# Side-chain swaps in a minibinder against an archaeal peroxiredoxin

The binder covered a patch of an archaeal thioredoxin-dependent peroxiredoxin where a loop rich in charged and polar residues runs into a helix beginning with proline, glycine and cysteine. Neighbouring loops added arginine, lysine and aspartate to that surface. The 63-residue minibinder had three helices and met the patch with its first and third.

Target sequence: MQATTSIQTGTRAPEFTSLLTTGDVVKLEDYKGKKVVLYFYPKDDTPGCTIEACGLRDQYAKIRELGAEVLGVSVDNVVSHQHFTQKFNLPFQLVADSDKSITRAYGVLNEKSNMARRVTFIIDEKGIVEKVFDPVKADAHTQQVIDALSQ

Starting binder: SATREDLEGLLADFPQFKDEYLPEGVSVSLEASDEEIAGFSPEFRRIFRQYKAQFERMRRELQ

Predicted complex (target, then binder):
Amino acid sequence: MQATTSIQTGTRAPEFTSLLTTGDVVKLEDYKGKKVVLYFYPKDDTPGCTIEACGLRDQYAKIRELGAEVLGVSVDNVVSHQHFTQKFNLPFQLVADSDKSITRAYGVLNEKSNMARRVTFIIDEKGIVEKVFDPVKADAHTQQVIDALSQ
Amino acid sequence: SATREDLEGLLADFPQFKDEYLPEGVSVSLEASDEEIAGFSPEFRRIFRQYKAQFERMRRELQ
């Protein structure tokens, strides 16, 4: 059986500093006052990762209405994220975890592939992990997120 | 054009997708024939064809 993340509901989400799709620097602490849907996925532009991203895209207005922002994390670089975003018109940012430090800190590195597992964290307005979906199914992901944010 | 990393990512993603549709331990090759693919459920077949098309393109580009 694949290992699950050790990150538990009620703990402080690991902090990070990295680059967004735009090339801008992001820190998790920039999102204090807002919920964050922090979702990890293996690789840009694969069919499963595309289903997941497009689902969130199609409900992004609802996610924002529910008080949350979306950040996707993979080990891809900024250029890959830019292409993926342009191809599928993604309205949210992706985080370029090329050194895998965020993926490791969240306990979601797949040791065989050296890429992120499909896991989603909902982080509350104070930076505390409110929900963990491990594992996530790509075609069910958006509804799981909406349901959790609507509680 | 495709890189080795692109192919590795596809191969990391596919097993997780397959597990959403097929029982544990069932194996399906991305080189499955059209006849084999016709036997898949409509939902799995549609997405499987996307994986197969990417796989074949990447292999050609990496030659």

All structures and outcomes here came from computation, and none was measured. Each step made one or two swaps in the incumbent, meaning the best binder so far, and was compared with it.

## 1. Histidine in place of Tyr51

Tyr51, on the binder's third helix, lay against the target's Pro47 and hydrogen-bonded to the backbone of its Gly48. Following the swap, the target was predicted to be bound far worse than by the incumbent. The variant had no reliable placement. Histidine is shorter and probably could not both cover the proline and reach the backbone.

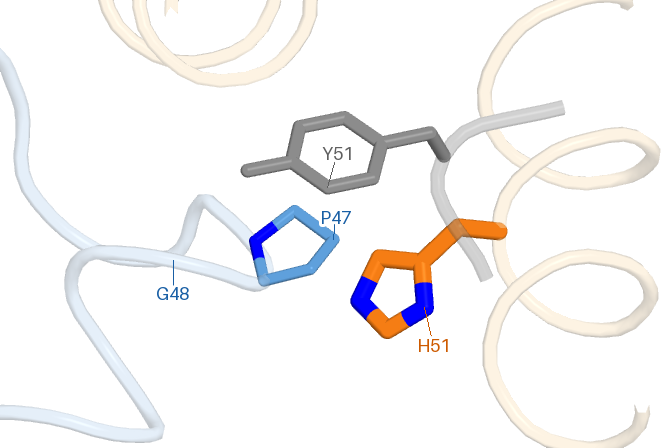
Histidine in place of Tyr51, laid onto the earlier pose near target Pro47 and Gly48, with the old side chain gray, the new one orange and target residues blue. The close-ups each come from a single predicted structure, whose polar contacts are dashed; some don't hold up in repeat predictions, and the text doesn't count them.

## 2. Threonine in place of Asp13, histidine in place of Tyr21

Both sat on the first helix. Asp13 hydrogen-bonded to the target's Thr46 and Gly48 backbone and formed a salt bridge with its Arg118, while Tyr21 hydrogen-bonded to target Asp139. This binder came out as likely far looser, with no dependable pose. Losing either the carboxylate or the tyrosine's reach could have been responsible.

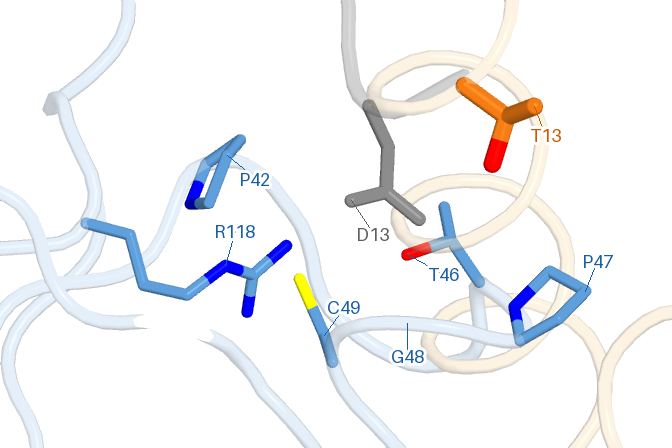
Threonine in place of Asp13, overlaid on the earlier pose near target Thr46, Gly48 and Arg118.

## 3. Glutamate in place of both Gln16 and Gln50

Gln16, on the first helix, grazed the target's Pro42 and Arg118; Gln50, on the third, rested on its Pro47. The short version: likely much worse binding. No clear docking emerged. The swaps kept shape but added negative charge, which may have been costly beside the prolines, though their effects could not be separated.

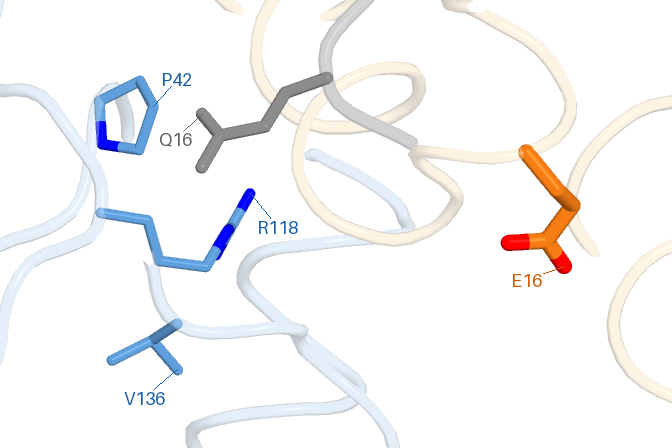
Glutamate in place of Gln16, overlaid on the earlier pose near target Pro42, Arg118 and Val136.

## 4. Leucine in place of Asp13, glutamine in place of Tyr51

Asp13 engaged the target's Thr46, Gly48 and Arg118, and Tyr51 its Pro47 and Gly48. Once both swaps were made, the binder was expected to hold far more loosely. Its position became uncertain. Leucine has no polar side-chain atoms and glutamine has no ring, so either might have undone the fit.

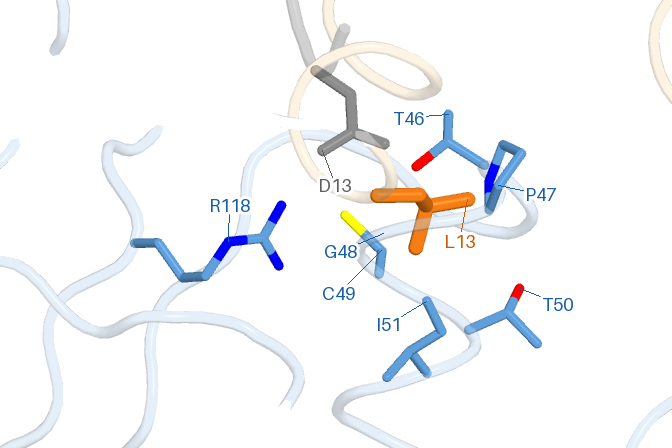
Leucine in place of Asp13, overlaid on the earlier pose near target Thr46, Gly48 and Arg118.

## 5. Glutamate in place of Asp34

Asp34, on the second helix, had no lasting contact with the target. With glutamate installed, the model indicated a roughly equivalent binder. The new residue also stayed clear, as suited a conservative swap away from the interface. The starting design remained the incumbent.

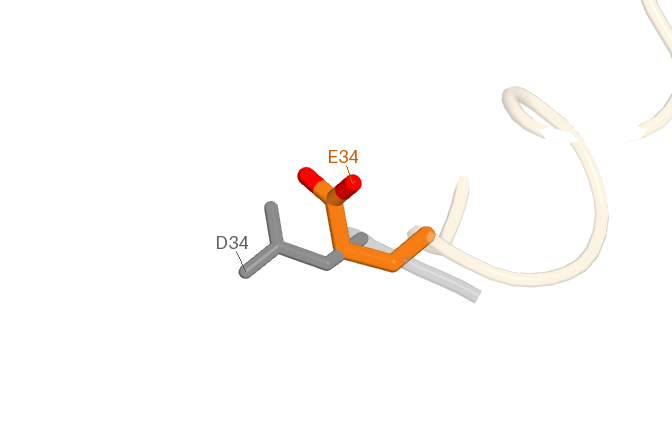
Glutamate in place of Asp34, with no target residue near enough to draw.

## 6. Tryptophan in place of Glu20

Glu20, on the first helix, leaned on the target's Lys137 and hydrogen-bonded to its Ala138 backbone, close to the like charge of its Asp139. Put simply, tryptophan was predicted to make the binder stick far less tightly. No convincing complex formed. Any relief of charge repulsion was apparently outweighed by added bulk or the lost hydrogen bond.

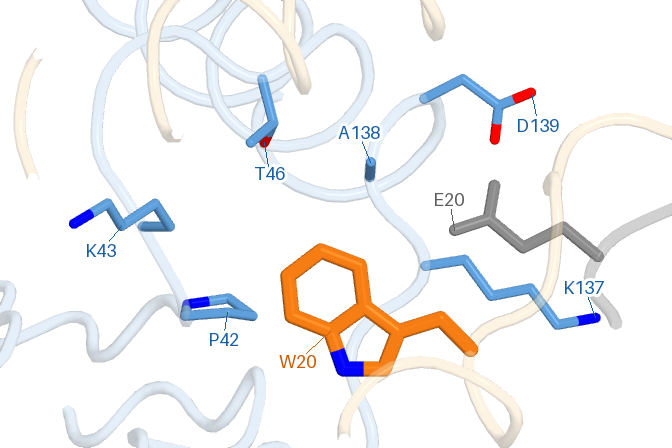
Tryptophan in place of Glu20, overlaid on the earlier pose near target Lys137, Ala138 and Asp139.

## 7. Serine in place of Asp13, glutamate in place of Gln54

Asp13 held the target's Thr46, Gly48 and Arg118. Gln54, on the third helix, touched target Pro47 and hydrogen-bonded to the Asp45 backbone. Following these swaps, modelled binding was worse than the incumbent's, and the pose was unreliable. Serine gave up the charge, while glutamate lost an amide donor beside an acidic target residue; either could have mattered.

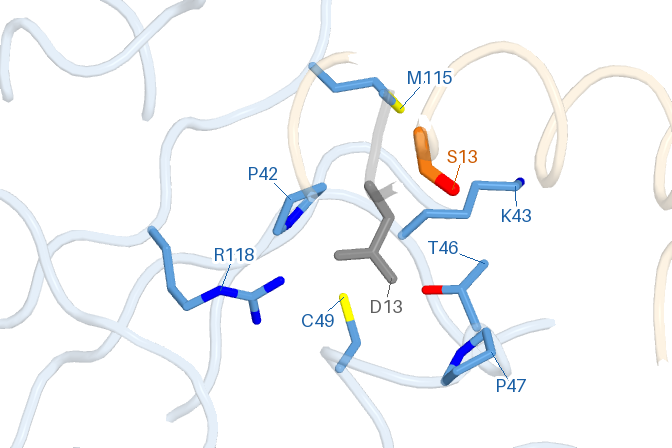
Serine in place of Asp13, with target residues including Pro42, Thr46 and Arg118.

## 8. Serine in place of Tyr21

Tyr21 hydrogen-bonded to the target's Asp139. The computed verdict was a far looser binder, without a settled pose. Serine kept a hydroxyl but probably held it too far away, and it lacked the ring's packing surface.

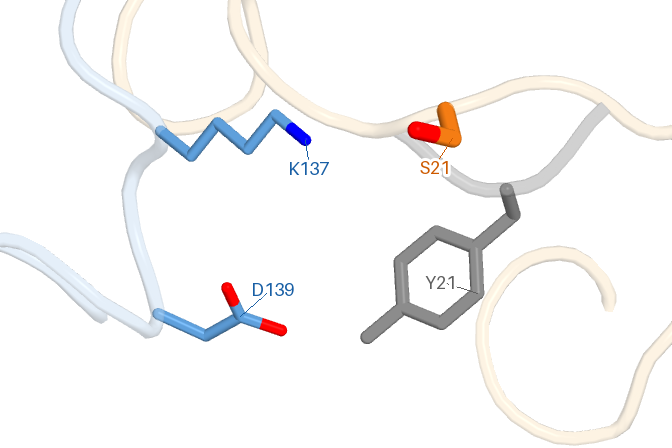
Serine in place of Tyr21, overlaid on the earlier pose near target Lys137 and Asp139.

## 9. Proline in place of Glu24, tyrosine in place of Met58

Neither Glu24, in a loop, nor Met58, on the third helix, touched the target consistently. The short version for this pair: likely better binding. Pro24 stayed clear, and Tyr58 just brushed target Asp45. A stiffer loop or extra coverage at the rim may have helped, but neither swap was tested alone. Both entered the new incumbent.

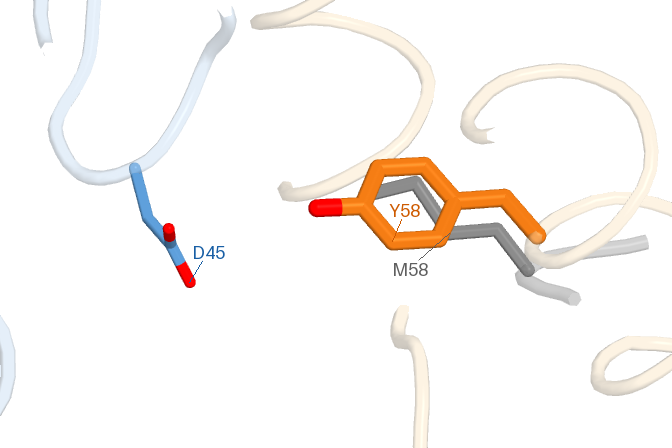
Tyrosine in place of Met58, beside target Asp45.

## 10. Tyrosine in place of Glu20

In this incumbent, Glu20 formed a salt bridge with target Arg118 alongside its contacts with Lys137 and Ala138. Once tyrosine was in, the binder was predicted to bind far more loosely. It could not be docked with confidence. Like tryptophan, tyrosine replaced a flexible acid with a neutral ring, which seemed ill suited to this partly basic spot.

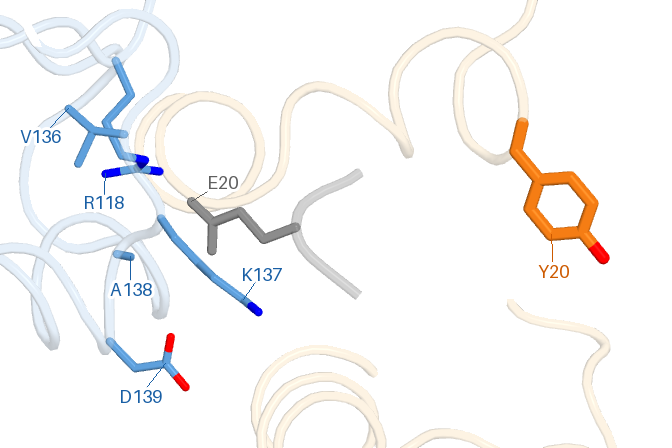
Tyrosine in place of Glu20, overlaid on the earlier pose near target Arg118, Lys137 and Asp139.

## 11. Leucine in place of Gln50

Gln50 rested on the target's Pro47. With leucine installed, the prediction was a superior binder. Leu50 kept that contact, and the binder's Gln16 gained a hydrogen bond to the target's Ala116 backbone. A hydrocarbon side chain probably suited the nonpolar proline ring better than an amide did. This became the incumbent.

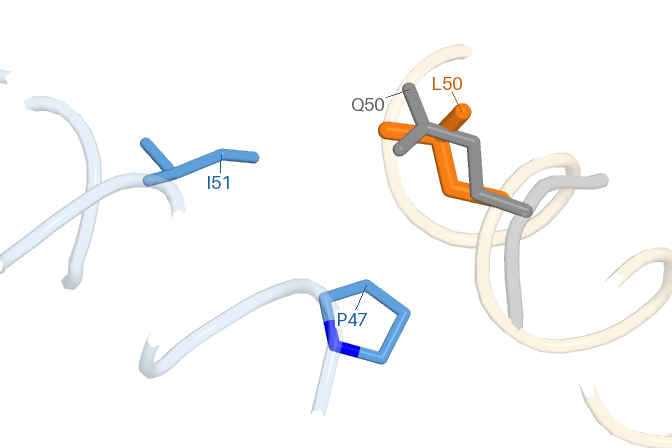
Leucine in place of Gln50, beside target Pro47 and Ile51.

## 12. Phenylalanine in place of Glu43, leucine in place of Tyr51

Glu43, on the third helix, had no regular target partner. Tyr51 covered target Pro47 and Gly48 and bonded to the latter's backbone. Put simply, the pair was expected to make the binder stick much less tightly. No trustworthy pose remained. Leucine could not supply the hydrogen bond, although phenylalanine may have shared the blame.

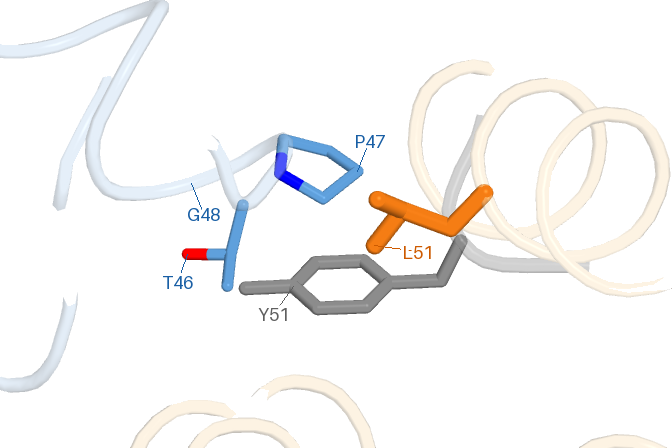
Leucine in place of Tyr51, overlaid on the earlier pose near target Thr46, Pro47 and Gly48.

## 13. Aspartate in place of Tyr58

Tyr58 made only glancing contact with the target's Asp45. Following the swap, the target was predicted to be bound far worse, and the binder's placement was unresolved. Since methionine had been tolerated here, repulsion between the aspartates or a weakened helix seemed likelier than the loss of so light a contact.

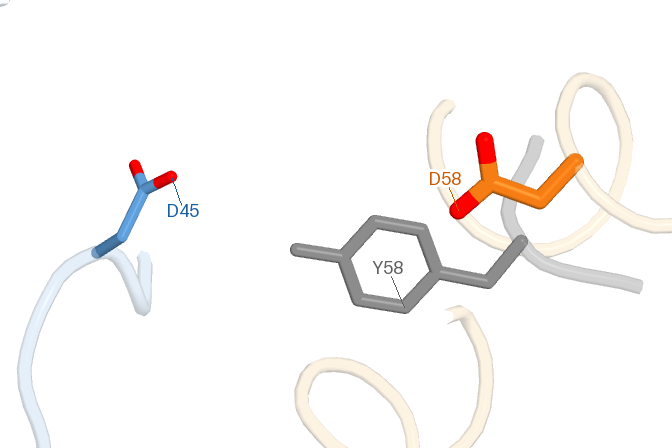
Aspartate in place of Tyr58, overlaid on the earlier pose near target Asp45.

## 14. Histidine in place of Tyr51

This repeated the first swap in the current incumbent, where Tyr51 still engaged target Pro47 and Gly48. The variant registered as likely far looser, again lacking a credible pose. The intervening gains evidently could not make up for the shorter side chain.

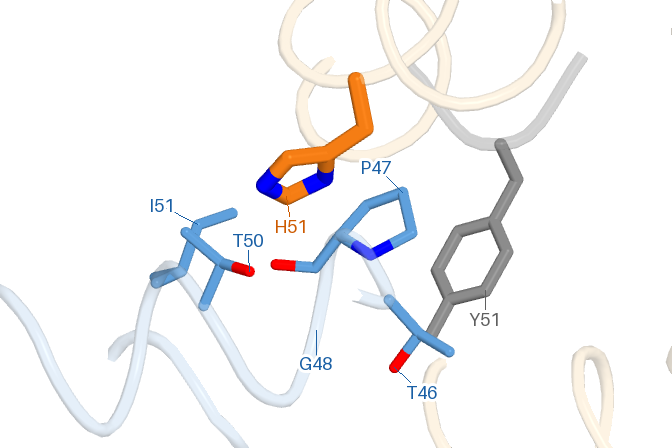
Histidine in place of Tyr51, overlaid on the earlier pose near target Pro47, Gly48 and Ile51.

## 15. Tyrosine in place of Glu43

Glu43 made no persistent contact with the target. The short version: likely much worse binding. The model found no firm arrangement, and the contacts did not explain why. The result did suggest that the aromatic residue at this position could have contributed in step 12.

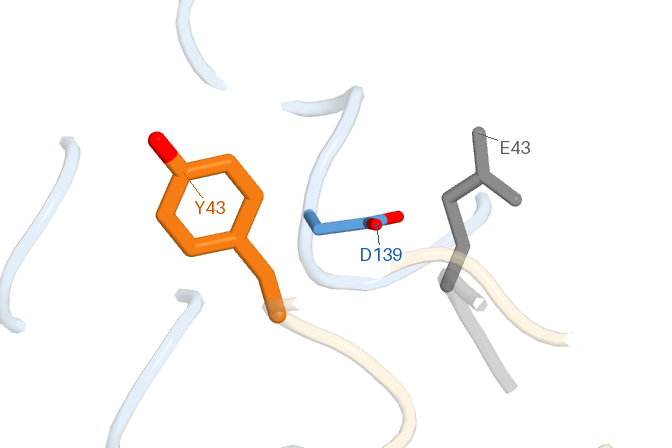
Tyrosine in place of Glu43, overlaid on the earlier pose near target Asp139.

## 16. Valine in place of Lys18

Lys18 sat on the first helix without a steady target partner. Once valine was in, the binder was computed to bind more tightly. Val18 had no such partner either, so the contacts left the gain unexplained; an effect on the binder's own packing was one possibility. The swap joined the incumbent.

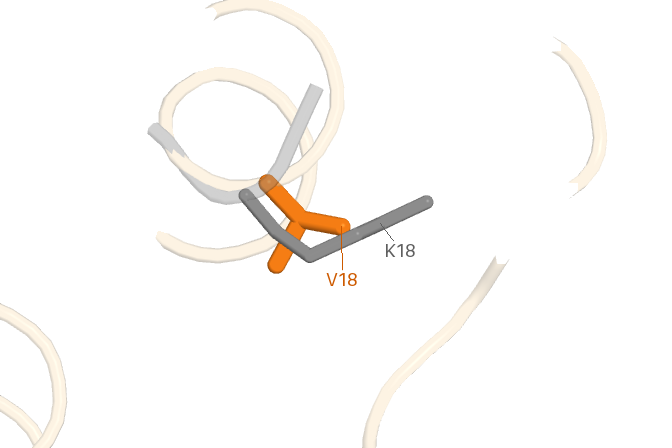
Valine in place of Lys18, with no target residue near enough to draw.

## 17. Arginine in place of Gly9, histidine in place of Gln54

Gly9, on the first helix, skimmed the target's Lys43 and Thr46. Gln54 touched its Pro47 and bonded to its Asp45 backbone. With both swaps installed, the model indicated an inferior binder.

Arg9 packed along the target loop, forming a salt bridge with Asp45 and a hydrogen bond to the Asp44 backbone. His54 kept the proline contact but lost the backbone bond. The binder's Leu10 shifted from target Thr46 to Pro47, and its Asp13 left target Pro42. The new contacts apparently did not repay these disruptions, though neither swap was isolated.

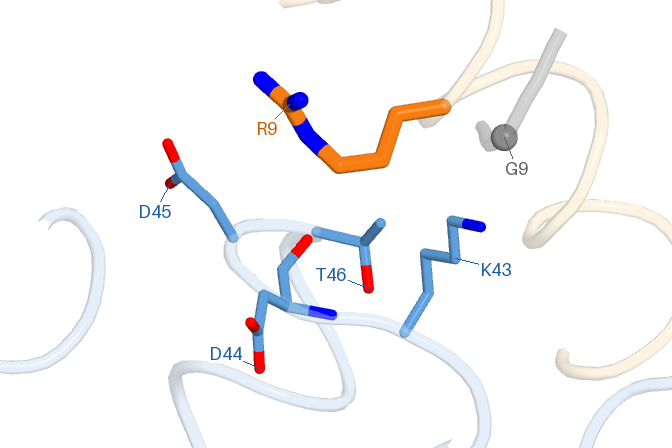
Arginine in place of Gly9, beside target Lys43, Asp44, Asp45 and Thr46.

## 18. Asparagine in place of Leu10

Leu10, on the first helix, packed against the target's Thr46. Put simply, asparagine was predicted to make the binder stick far less tightly. Asn10 only grazed target Asp45, Thr46 and Pro47, and the binder's Gln54 lost its hold on Asp45 and Pro47. New contacts from binder Ala12 to target Lys43 and binder Asp13 to target Arg118 did not compensate, and binder Glu43 neared the like-charged target Asp139. Leucine's nonpolar bulk probably helped seat both helices.

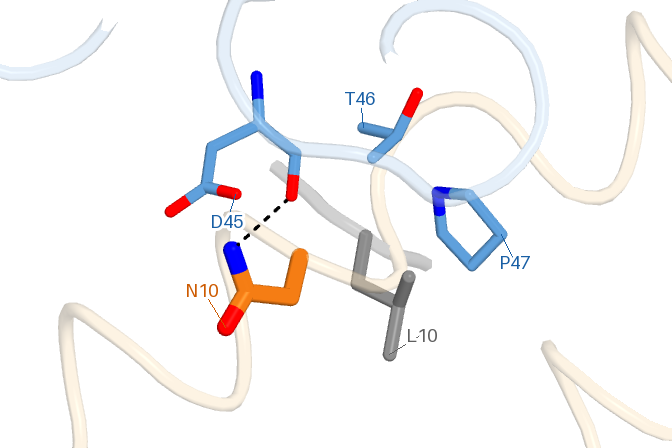
Asparagine in place of Leu10, beside target Asp45, Thr46 and Pro47.

## The resulting design

The best design came from step 16 and carried Val18, Pro24, Leu50 and Tyr58. It had a confidently modelled interface and was predicted to bind far better than the start.

Final binder: SATREDLEGLLADFPQFVDEYLPPGVSVSLEASDEEIAGFSPEFRRIFRLYKAQFERYRRELQ

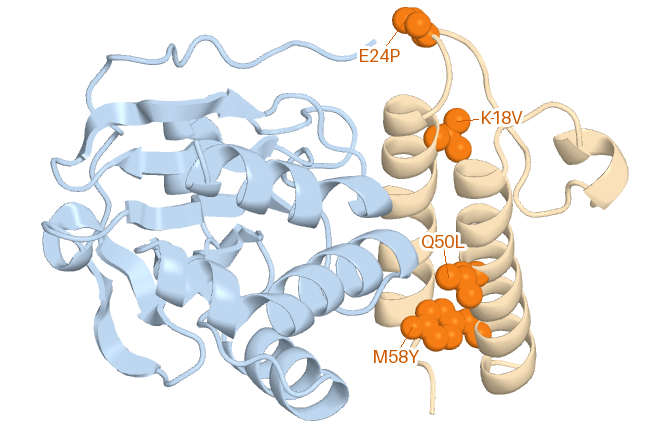
The final complex, with the target pale blue, the binder pale orange and side chains that differ from the start as orange spheres.

## What this target wants from a binder

The predictions favored nonpolar cover over the target's Thr46, Pro47 and Gly48, together with well-placed hydrogen bonds. On the binder, that meant leucines at 10 and 50, Tyr51 reaching the Gly48 backbone, and the Gln54 amide bonding to the Asp45 backbone. Beside this patch, they favored binder Glu20 paired with target Arg118 and binder Tyr21 reaching target Asp139.

In the final model, the binder's Asp13 also bonded to target Thr46, and its Gln16 to target Asn110, Ser113 and the Ala116 backbone. Positions 13, 16 and 54 were only changed in pairs of swaps, so the case for keeping them was less direct.

The predictions disfavored shorter side chains at binder positions 21 and 51, aromatics at 20 and 43, asparagine at 10 and aspartate at 58. They also favored attention to positions off the interface, since Val18 improved modelled binding without any steady target contact.